The target is a tetratricopeptide repeat protein from Megasphaera stantonii: MRPQNNLGYLYEMGKGVEKDEARAAALYEQAAFAGDGPAQNNLGQLYRDGRGVAQDLQQAAYWFALSAASGYTEGIKNYIHALEHGEGVRQDTQQAAYWHNMLHELEKP

The starting binder is a nanobody, numbered sequentially along its chain: QVQLVESGGGLVQAGDSLRLSCAASGRTIRTADAGWFRQALGKEREFVAVINWSGDSTYYTDSVKGRFTISRDNAKNTVYLQMNSLKPEDTAVYYCARSPVTLTGALSLEILYLYWGQGTQVTVSS

In silico complex, binder last:
């Protein structure tokens, strides 16, 4: 849901509204369950950093993995980082290599 | 919270058929994609099959293609795996799994499946 993701960003940054990271997380969650890759990545970032929600690295890795599966480039990068450092998932350099190759393929001309 | 219960496992002969069922119960957010994974003794758990909510899109790992069929009955909140022409290498614990989100890629990635059953043993003797 692009509108809910966009509104979530305005609340996250305080653009035209009073900054409200908890409301941003709720809006991102609605779009994330609808399959929106950017929203899944944004929600993952809030869980990783403990902004608007209590920090939860397992939830962050989960939402990054869904964003990556949707083909969203920033989600792939964040999931790679989680795999390489064991943040919210068991460290898995072989799976990280798979996602590195996927990112390379998506960036081909 | 969603609870998944597999049934239908057992000991069968090579060439036999077996049908697994996975009933979902409990308070749930809508579950969209449903799949089956399996784990043979001493091996990592592997993807077998997935079906989307409407039942019109399915995907199978190569080793079961043409032999296994995944289906679902949303009125009973149940997902099935029909296993035909069973081989000894199909021997494993079979787990059902479900995602609350419709999956568009990377269907074999276990982390995408939030809900899991306890598993049911399938043993295929030669």
């Amino acid at each position: 849901m692009r509108p809910q993701n966009n509104l979530g960003y305005l609340y996250e940054m305080g653009k035209g509204v009073e900054k409200d990271e908890a409301r941003a997380a709720a809006l991102y969650e609605q779009a994330a369950f609808a399959g929106d890759g950017p929203a899944q990545n944004n929600l993952g970032q809030l869980y990783r950093d403990g902004r608007g929600v209590a920090q939860d690295l397992q939830q962050a890795a989960y939402w990054f993995a869904l964003s990556a599966a949707s083909g969203y480039t920033e989600g792939i990068k964040n999931y790679i980082h989680a795999l390489e450092h064991g943040e919210g998932v068991r460290q898995d350099t072989q799976q990280a290599a798979y996602w590195h190759n996927m990112l390379h393929e998506l960036e081909k001309p | 919270q969603v609870q998944l219960v597999e049934s239908g496992g057992g000991l069968v002969q090579a060439g036999d058929s077996l049908r697994l069922s996975c009933a979902a119960s409990g308070r749930t957010i809508r579950t969209a994609d449903a799949g089956w994974f399996r784990q043979a003794l001493g091996k990592e758990r592997e993807f077998v099959a997935v079906i989307n909510w409407s039942g019109d899109s399915t995907y199978y790992t190569d080793s079961v293609k043409g032999r296994f069929t995944i289906s679902r009955d949303n009125a009973k909140n149940t997902v099935y795996l029909q296993m035909n022409s069973l081989k000894p290498e199909d021997t494993a614990v079979y787990y059902c799994a479900r995602s609350p989100v419709t999956l568009t890629g990377a269907l074999s990635l276990e982390i995408l499946y939030l809900y899991w059953g306890q598993g049911t043993q399938v043993t295929v003797s030669s």

Nothing here has been tested experimentally; all structures and effects on binding are model predictions.

Trial 1 introduces Leu109→Asp/Ile111→Arg/Leu112→Val into the binder's CDR3 loop, and predicted affinity decreases sharply. In the starting design, Leu109 lies against target Trp99, Ile111 against target Ala61, Tyr62 and Ala65, and Leu112 against target Ala65 and Leu66. The variant has no reliably modelled pose, so its contacts are unknown. Placing charges on this largely nonpolar helical surface is a plausible cause, since charged groups are costly to remove from water.

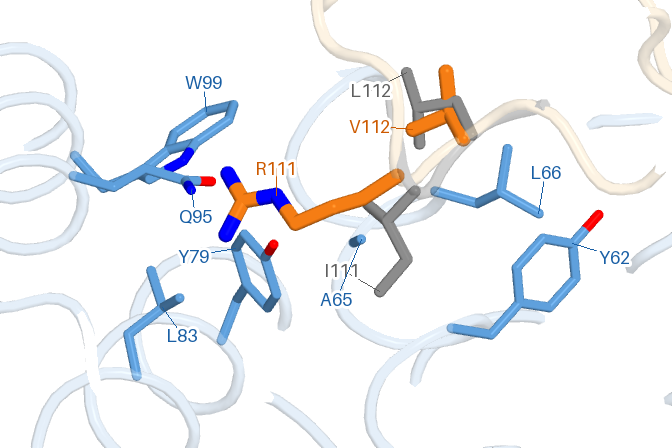
Ile111→Arg and Leu112→Val are overlaid on the earlier pose near target Tyr62, Ala65 and Leu66, with old side chains gray, new ones orange and target residues blue. Each close-up shows one of several predicted models, with close polar atoms joined by dashes; the description keeps to bonds found in a majority of the models.

In trial 2, Val101→Leu/Thr104→Gly/Leu109→Trp/Leu112→Phe is expected to reduce affinity greatly relative to the starting design. Binder Val101 originally rests on target Phe33 and Leu66, while Thr104 only grazes target Ala69 and Ser70. The model cannot place the variant with confidence. Positions 101, 109 and 112 stay hydrophobic but grow, so crowding may contribute, as may the flexibility that glycine adds.

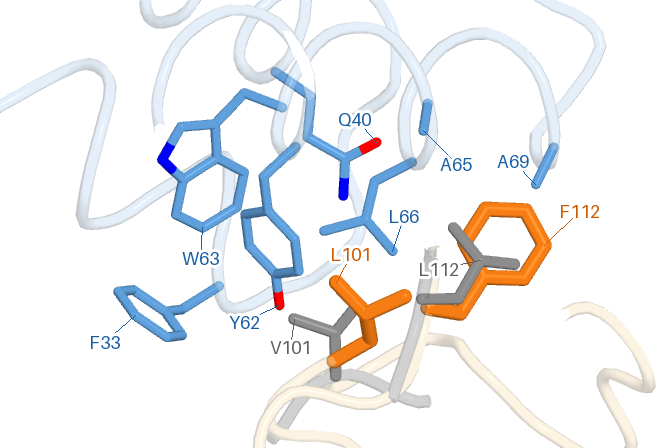
Leu112→Phe and Val101→Leu are overlaid on the earlier pose beside target Phe33, Ala65 and Leu66.

Pro100→Asn/Val101→Tyr/Leu109→Gln, in trial 3, is predicted to impair binding severely. Binder Pro100 and Val101 both cover the ring of target Phe33 before the change, and no dependable pose emerges after it. The polar amides at 100 and 109 are probably poorer partners for target Phe33 and Trp99, and losing proline may also loosen the loop.

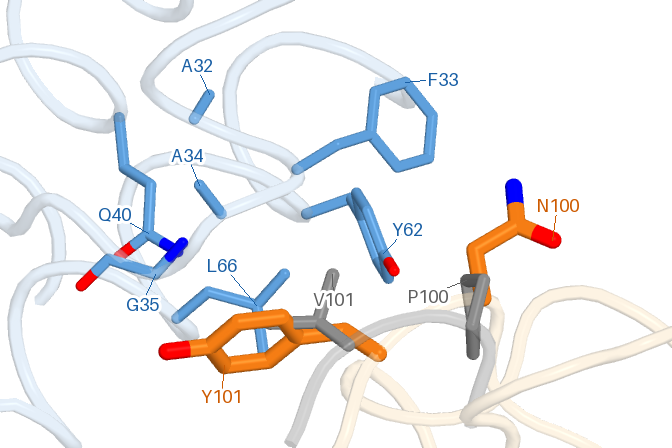
Val101→Tyr and Pro100→Asn are shown with target Phe33, Gly35 and Leu66.

Trial 4 makes Pro100→Gln/Ile111→Leu/Leu114→Asn, giving a design that is much less likely to bind, by the model. The mutations alter the partners of target Phe33 and of the helix around target Tyr62, a residue that binder Leu114 only brushes. The new binding geometry is uncertain, and the conservative change at 111 cannot be judged apart from the polar substitutions.

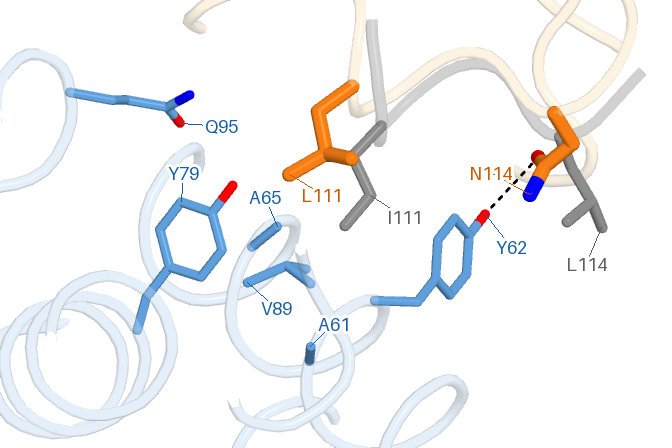
Ile111→Leu and Leu114→Asn appear with target Ala61, Tyr62 and Ala65.

With Val101→Leu/Gly105→Ile/Ala106→Phe in trial 5, predicted affinity decreases steeply. In the starting design, Gly105 sits at the edge of contact with target Ala69, and Ala106 fits against target Ala69 and Trp99. The variant cannot be positioned reliably. A phenyl ring may be too large for the space that the alanine methyl group occupies, although the other mutations could also be responsible.

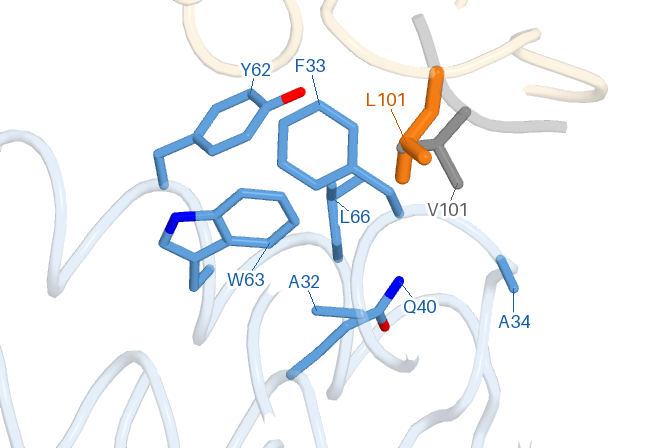
Val101→Leu is shown among target Phe33, Gln40, Tyr62 and Leu66.

Trial 6 tests Gly105→Ala/Leu109→Phe/Leu112→Asp, which is expected to reduce affinity markedly. The model gives no trustworthy arrangement of the complex. The clearest chemical mismatch is at binder position 112, where a carboxylate replaces a leucine that lay against target Ala65 and Leu66, neither of which has a side chain able to compensate for the charge.

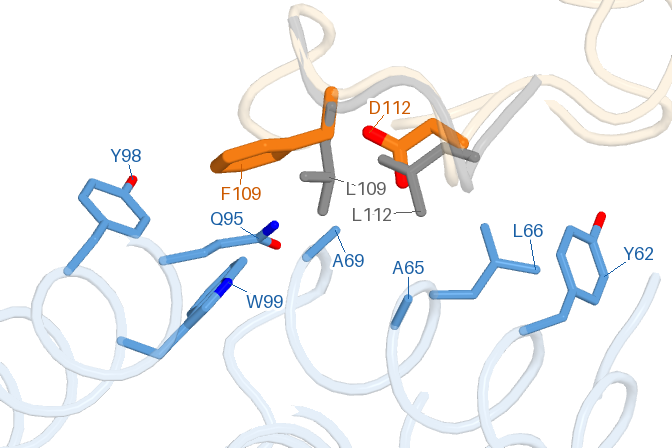
Leu112→Asp and Leu109→Phe are overlaid on the earlier pose near target Ala65, Leu66 and Trp99.

In trial 7, Leu109→Pro/Ile111→Tyr/Leu114→Ile is predicted to impair binding substantially. The original residues meet target Trp99 and the helix carrying target Tyr62, while the contacts of their replacements remain unresolved. Proline restricts the backbone and removes its amide hydrogen, and tyrosine needs more room than isoleucine, so either could distort this stretch of CDR3. The starting design remains the running best.

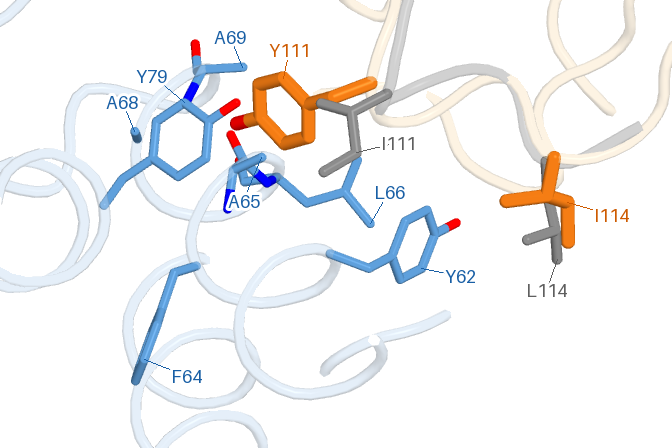
Ile111→Tyr and Leu114→Ile are overlaid on the earlier pose with target Tyr62, Ala65 and Tyr79.

Trial 8 introduces Thr31→Arg/Thr104→Arg/Gly105→Leu/Leu114→Lys, and predicted affinity increases. Where Thr104 and Gly105 made only marginal contact, Arg104 and Leu105 both form main-chain hydrogen bonds with the backbone of target Ala69. Arg104 also lies against target Ser70 and hydrogen-bonds to its backbone, while Leu105 covers target Ala69, Trp99 and Met102. Binder Lys114 reaches target Phe33, and Arg31 in CDR1, like the threonine before it, makes no persistent contact.

Elsewhere, target Leu66 exchanges binder Val101 for Pro100, Val101 gains target Gly35, and Ile111 leaves target Ala61. The backbone pairing and added nonpolar contact probably explain the gain, but no single mutation is isolated. All four are carried forward in the running best.

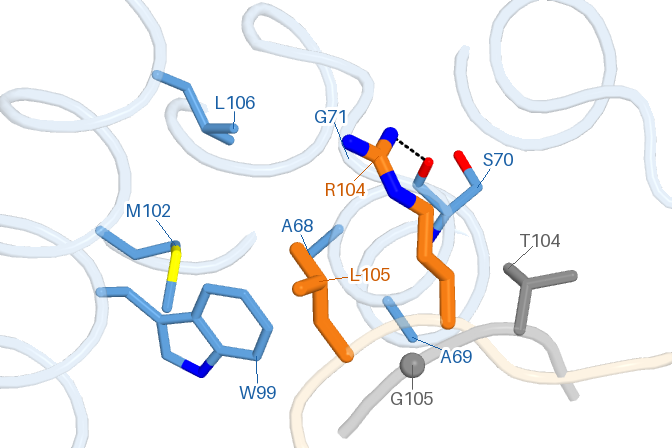
Gly105→Leu and Thr104→Arg are shown with target Ala69, Ser70, Trp99 and Met102.

Trial 9 applies Ala34→Met/Leu103→Val to this binder, which becomes far less likely to bind, by the model. Binder Ala34 in CDR1 has no stable target contact, and Leu103 only skims target Leu66. The variant yields no reliable pose, and these sparse contacts do not explain so large an effect. Methionine might disturb the nanobody's own packing beneath its loops.

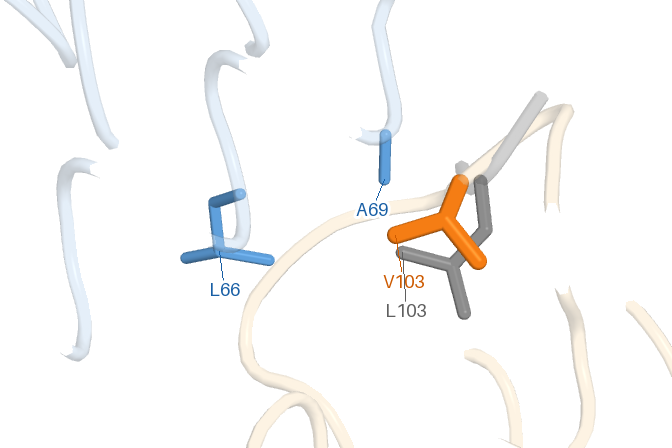
Leu103→Val appears beside target Leu66 and Ala69.

Ala34→Ser/Ser99→Thr/Leu103→Ile, in trial 10, is expected to enhance affinity. Binder positions 34 and 99 make no lasting contact with the target before or after, and Ile103 adds only a light touch on target Ala69 to that on Leu66. The contacts offer little explanation, though β-branched residues at 99 and 103 may help set the shape of CDR3. This variant becomes the running best.

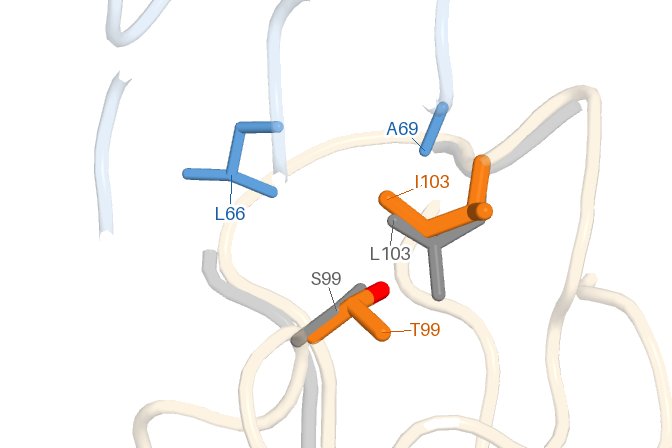
Leu103→Ile and Ser99→Thr are shown with target Leu66 and Ala69.

In trial 11, the mutations are Ile29→Leu/Arg30→Ser/Thr102→Arg, and predicted affinity decreases greatly. None of these binder residues holds a steady target contact in the running best, yet the variant cannot be placed with confidence. Direct contacts therefore do not account for the result, and an effect on the conformation of CDR1 or CDR3 is only a possibility.

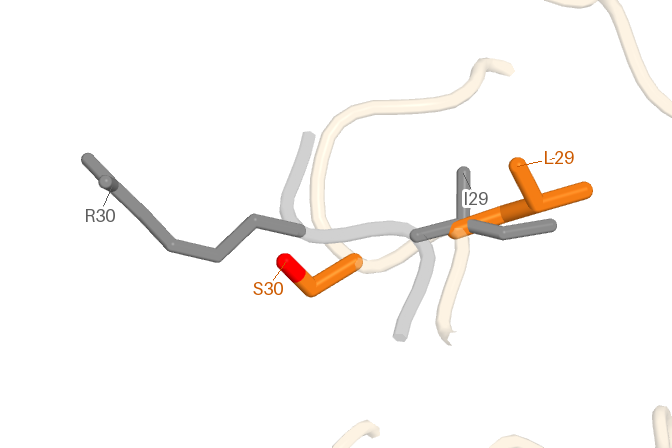
Ile29→Leu and Arg30→Ser are shown with no target residue near enough to draw.

Trial 12 makes Leu105→Ile/Ala106→Leu/Ile111→Leu/Tyr115→Ser, which is predicted to impair binding severely. In the running best, Leu105 pairs with the backbone of target Ala69, Ala106 sits against target Tyr98 and Trp99, and Ile111 meets target Tyr62 and Ala65. Binder Tyr115 has no regular target partner. The variant's pose is uncertain, but the result is consistent with limited room at position 106, as in trial 5.

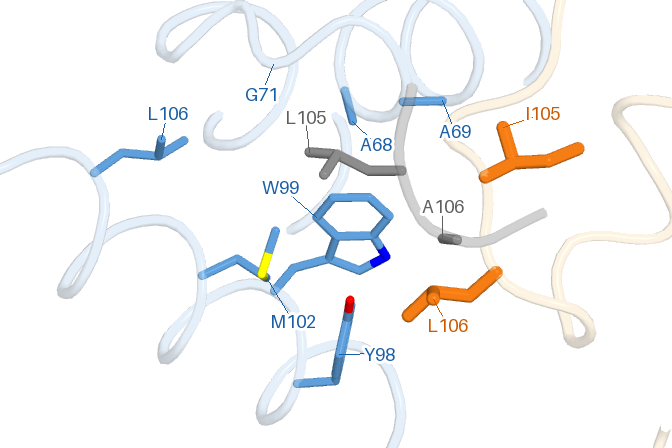
Leu105→Ile and Ala106→Leu appear with target Ala69, Tyr98, Trp99 and Met102.

Trial 13 tests Ile103→Val/Leu105→Tyr, which is predicted to improve binding. Binder Val103 settles against target Ala69, which isoleucine only brushed. Tyr105 keeps the backbone hydrogen bond to target Ala69 and the contacts with Ala69 and Met102, but trades target Trp99 for Ser70 and Gly71. Its flat ring may suit the small residues at this helix end. Binder Lys114 also gains target Tyr62.

Both mutations enter the running best, with their contributions unseparated. That valine is accommodated at 103 here points to binder Met34 as the likelier problem in trial 9, although the surrounding sequence differs.

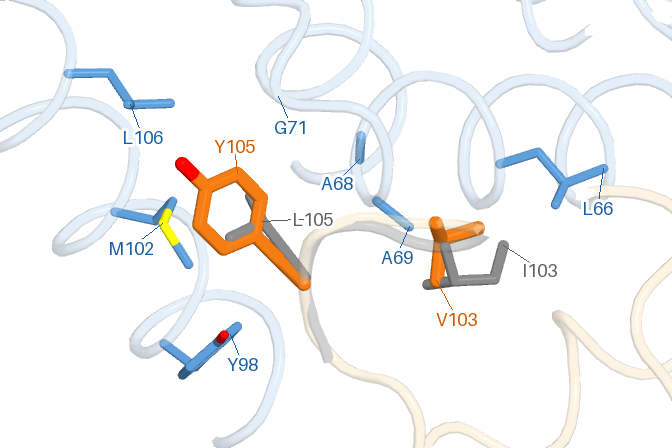
Leu105→Tyr and Ile103→Val are shown with target Leu66, Ala69, Gly71 and Met102.

Pro100→Ser/Tyr105→Arg/Ala106→Pro/Leu109→Phe, in trial 14, is expected to reduce affinity sharply. Binder Ser100 hydrogen-bonds to target Tyr62 but gives up proline's contacts with target Phe33 and Leu66. Arg105 only grazes target Ala69 and Met102, and both it and Arg104 lose their backbone pairing with Ala69. Pro106 no longer meets target Trp99, and Lys114 leaves target Phe33 and Tyr62.

Binder Phe109 keeps target Gln95 while exchanging Tyr79 for Tyr98 and Trp99. Binder Val101 picks up target Leu66, and Leu107 gains target Ala69 and Trp99. This new packing apparently cannot offset the lost backbone bonds and side-chain contacts.

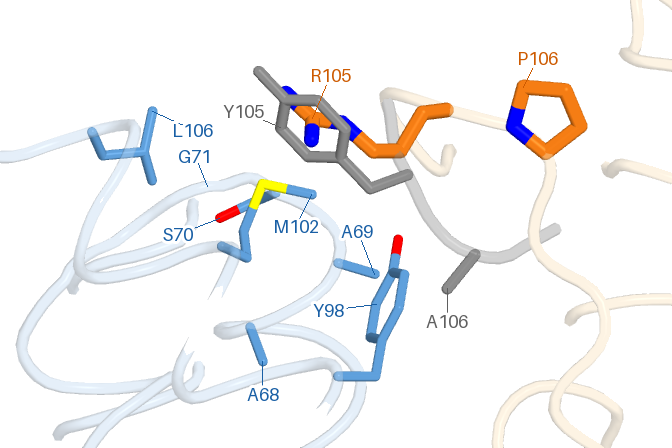
Tyr105→Arg and Ala106→Pro appear near target Ala69, Ser70, Tyr98 and Met102.

With Pro100→Leu/Val101→Leu/Leu112→Val in trial 15, predicted affinity decreases by a wide margin. Binder Leu100 keeps target Phe33 but loses Leu66, while Leu101 retains valine's partners, target Phe33 and Gly35. The shorter Val112 scarcely reaches target Leu66 and Ala69 and loses Ala65, and Lys114 comes away from target Phe33. Since every replacement is nonpolar, the result suggests that side-chain shape and reach matter as well as hydrophobicity.

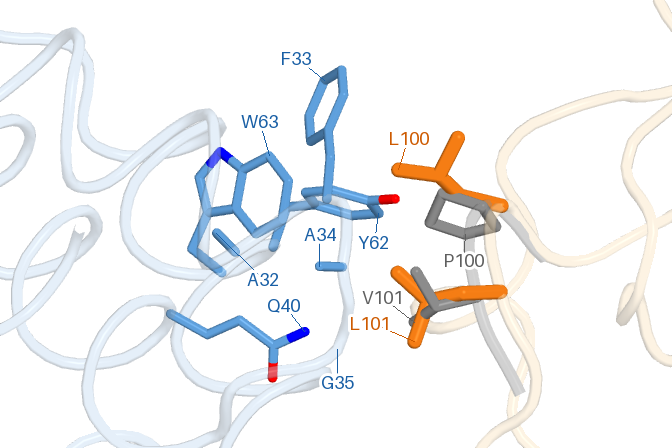
Val101→Leu and Pro100→Leu are shown with target Phe33, Gly35 and Tyr62.

Trial 16 introduces Val101→Gly/Ala106→Pro/Leu109→Asp, and the design is much less likely to bind, by the model. In the running best, Val101 contacts target Phe33 and Gly35, Ala106 contacts target Trp99, and Leu109 contacts target Tyr79 and Gln95. No dependable pose is found for the variant. Removing a packing side chain, constraining the backbone and adding a charge could each contribute.

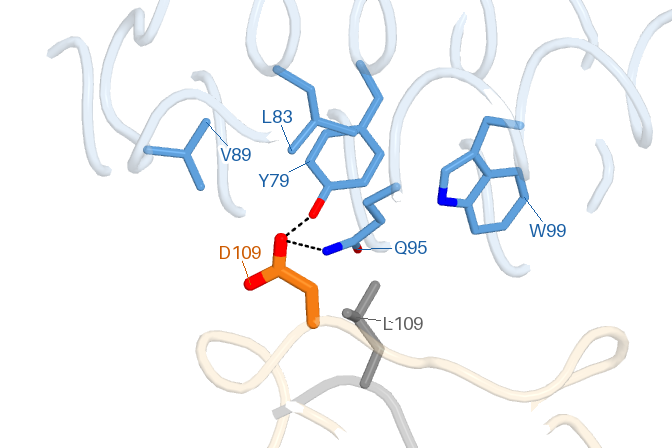
Leu109→Asp is shown among target Tyr79, Gln95 and Trp99.

The best design overall comes from trial 13. It carries Thr31→Arg/Ala34→Ser/Ser99→Thr/Leu103→Val/Thr104→Arg/Gly105→Tyr/Leu114→Lys, has a confidently modelled interface, and is predicted to bind far better than the starting nanobody.

Its sequence is: QVQLVESGGGLVQAGDSLRLSCAASGRTIRRADSGWFRQALGKEREFVAVINWSGDSTYYTDSVKGRFTISRDNAKNTVYLQMNSLKPEDTAVYYCARTPVTVRYALSLEILYKYWGQGTQVTVSS

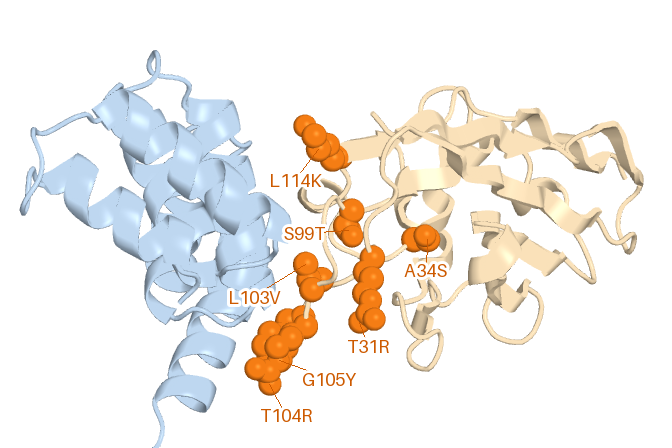
The whole final complex is shown with the target pale blue, the binder pale orange and the side chains that differ from the start as orange spheres.

The predictions favor a binder whose CDR3 fits closely over the target's largely nonpolar helices and pairs with the backbone of target Ala69 through positions 104 and 105. Arginine at 104 and leucine or tyrosine at 105 support this arrangement, with tyrosine alongside Val103 faring best. Around target Phe33, the preferred binder residues are compact Pro100 and Val101, joined by the long side chains of Lys114 and Arg30. Binder Glu44 adds a framework salt bridge to target Arg90.

The model also favors a small alanine at 106 against target Trp99, and aliphatic side chains further along the loop: Leu109 on target Tyr79 and Gln95, Ile111 on target Tyr62, Ala65 and Tyr79, and Leu112 on target Ala65, Leu66 and Ala69. Because mutations always come in groups, the cautions for individual positions are inferences. The predictions argue against charged or aromatic replacements at 109, 111 and 112, shortening 112, bulk or proline at 106, replacing Pro100 or Val101, and changes that pull the loop backbone away from target Ala69.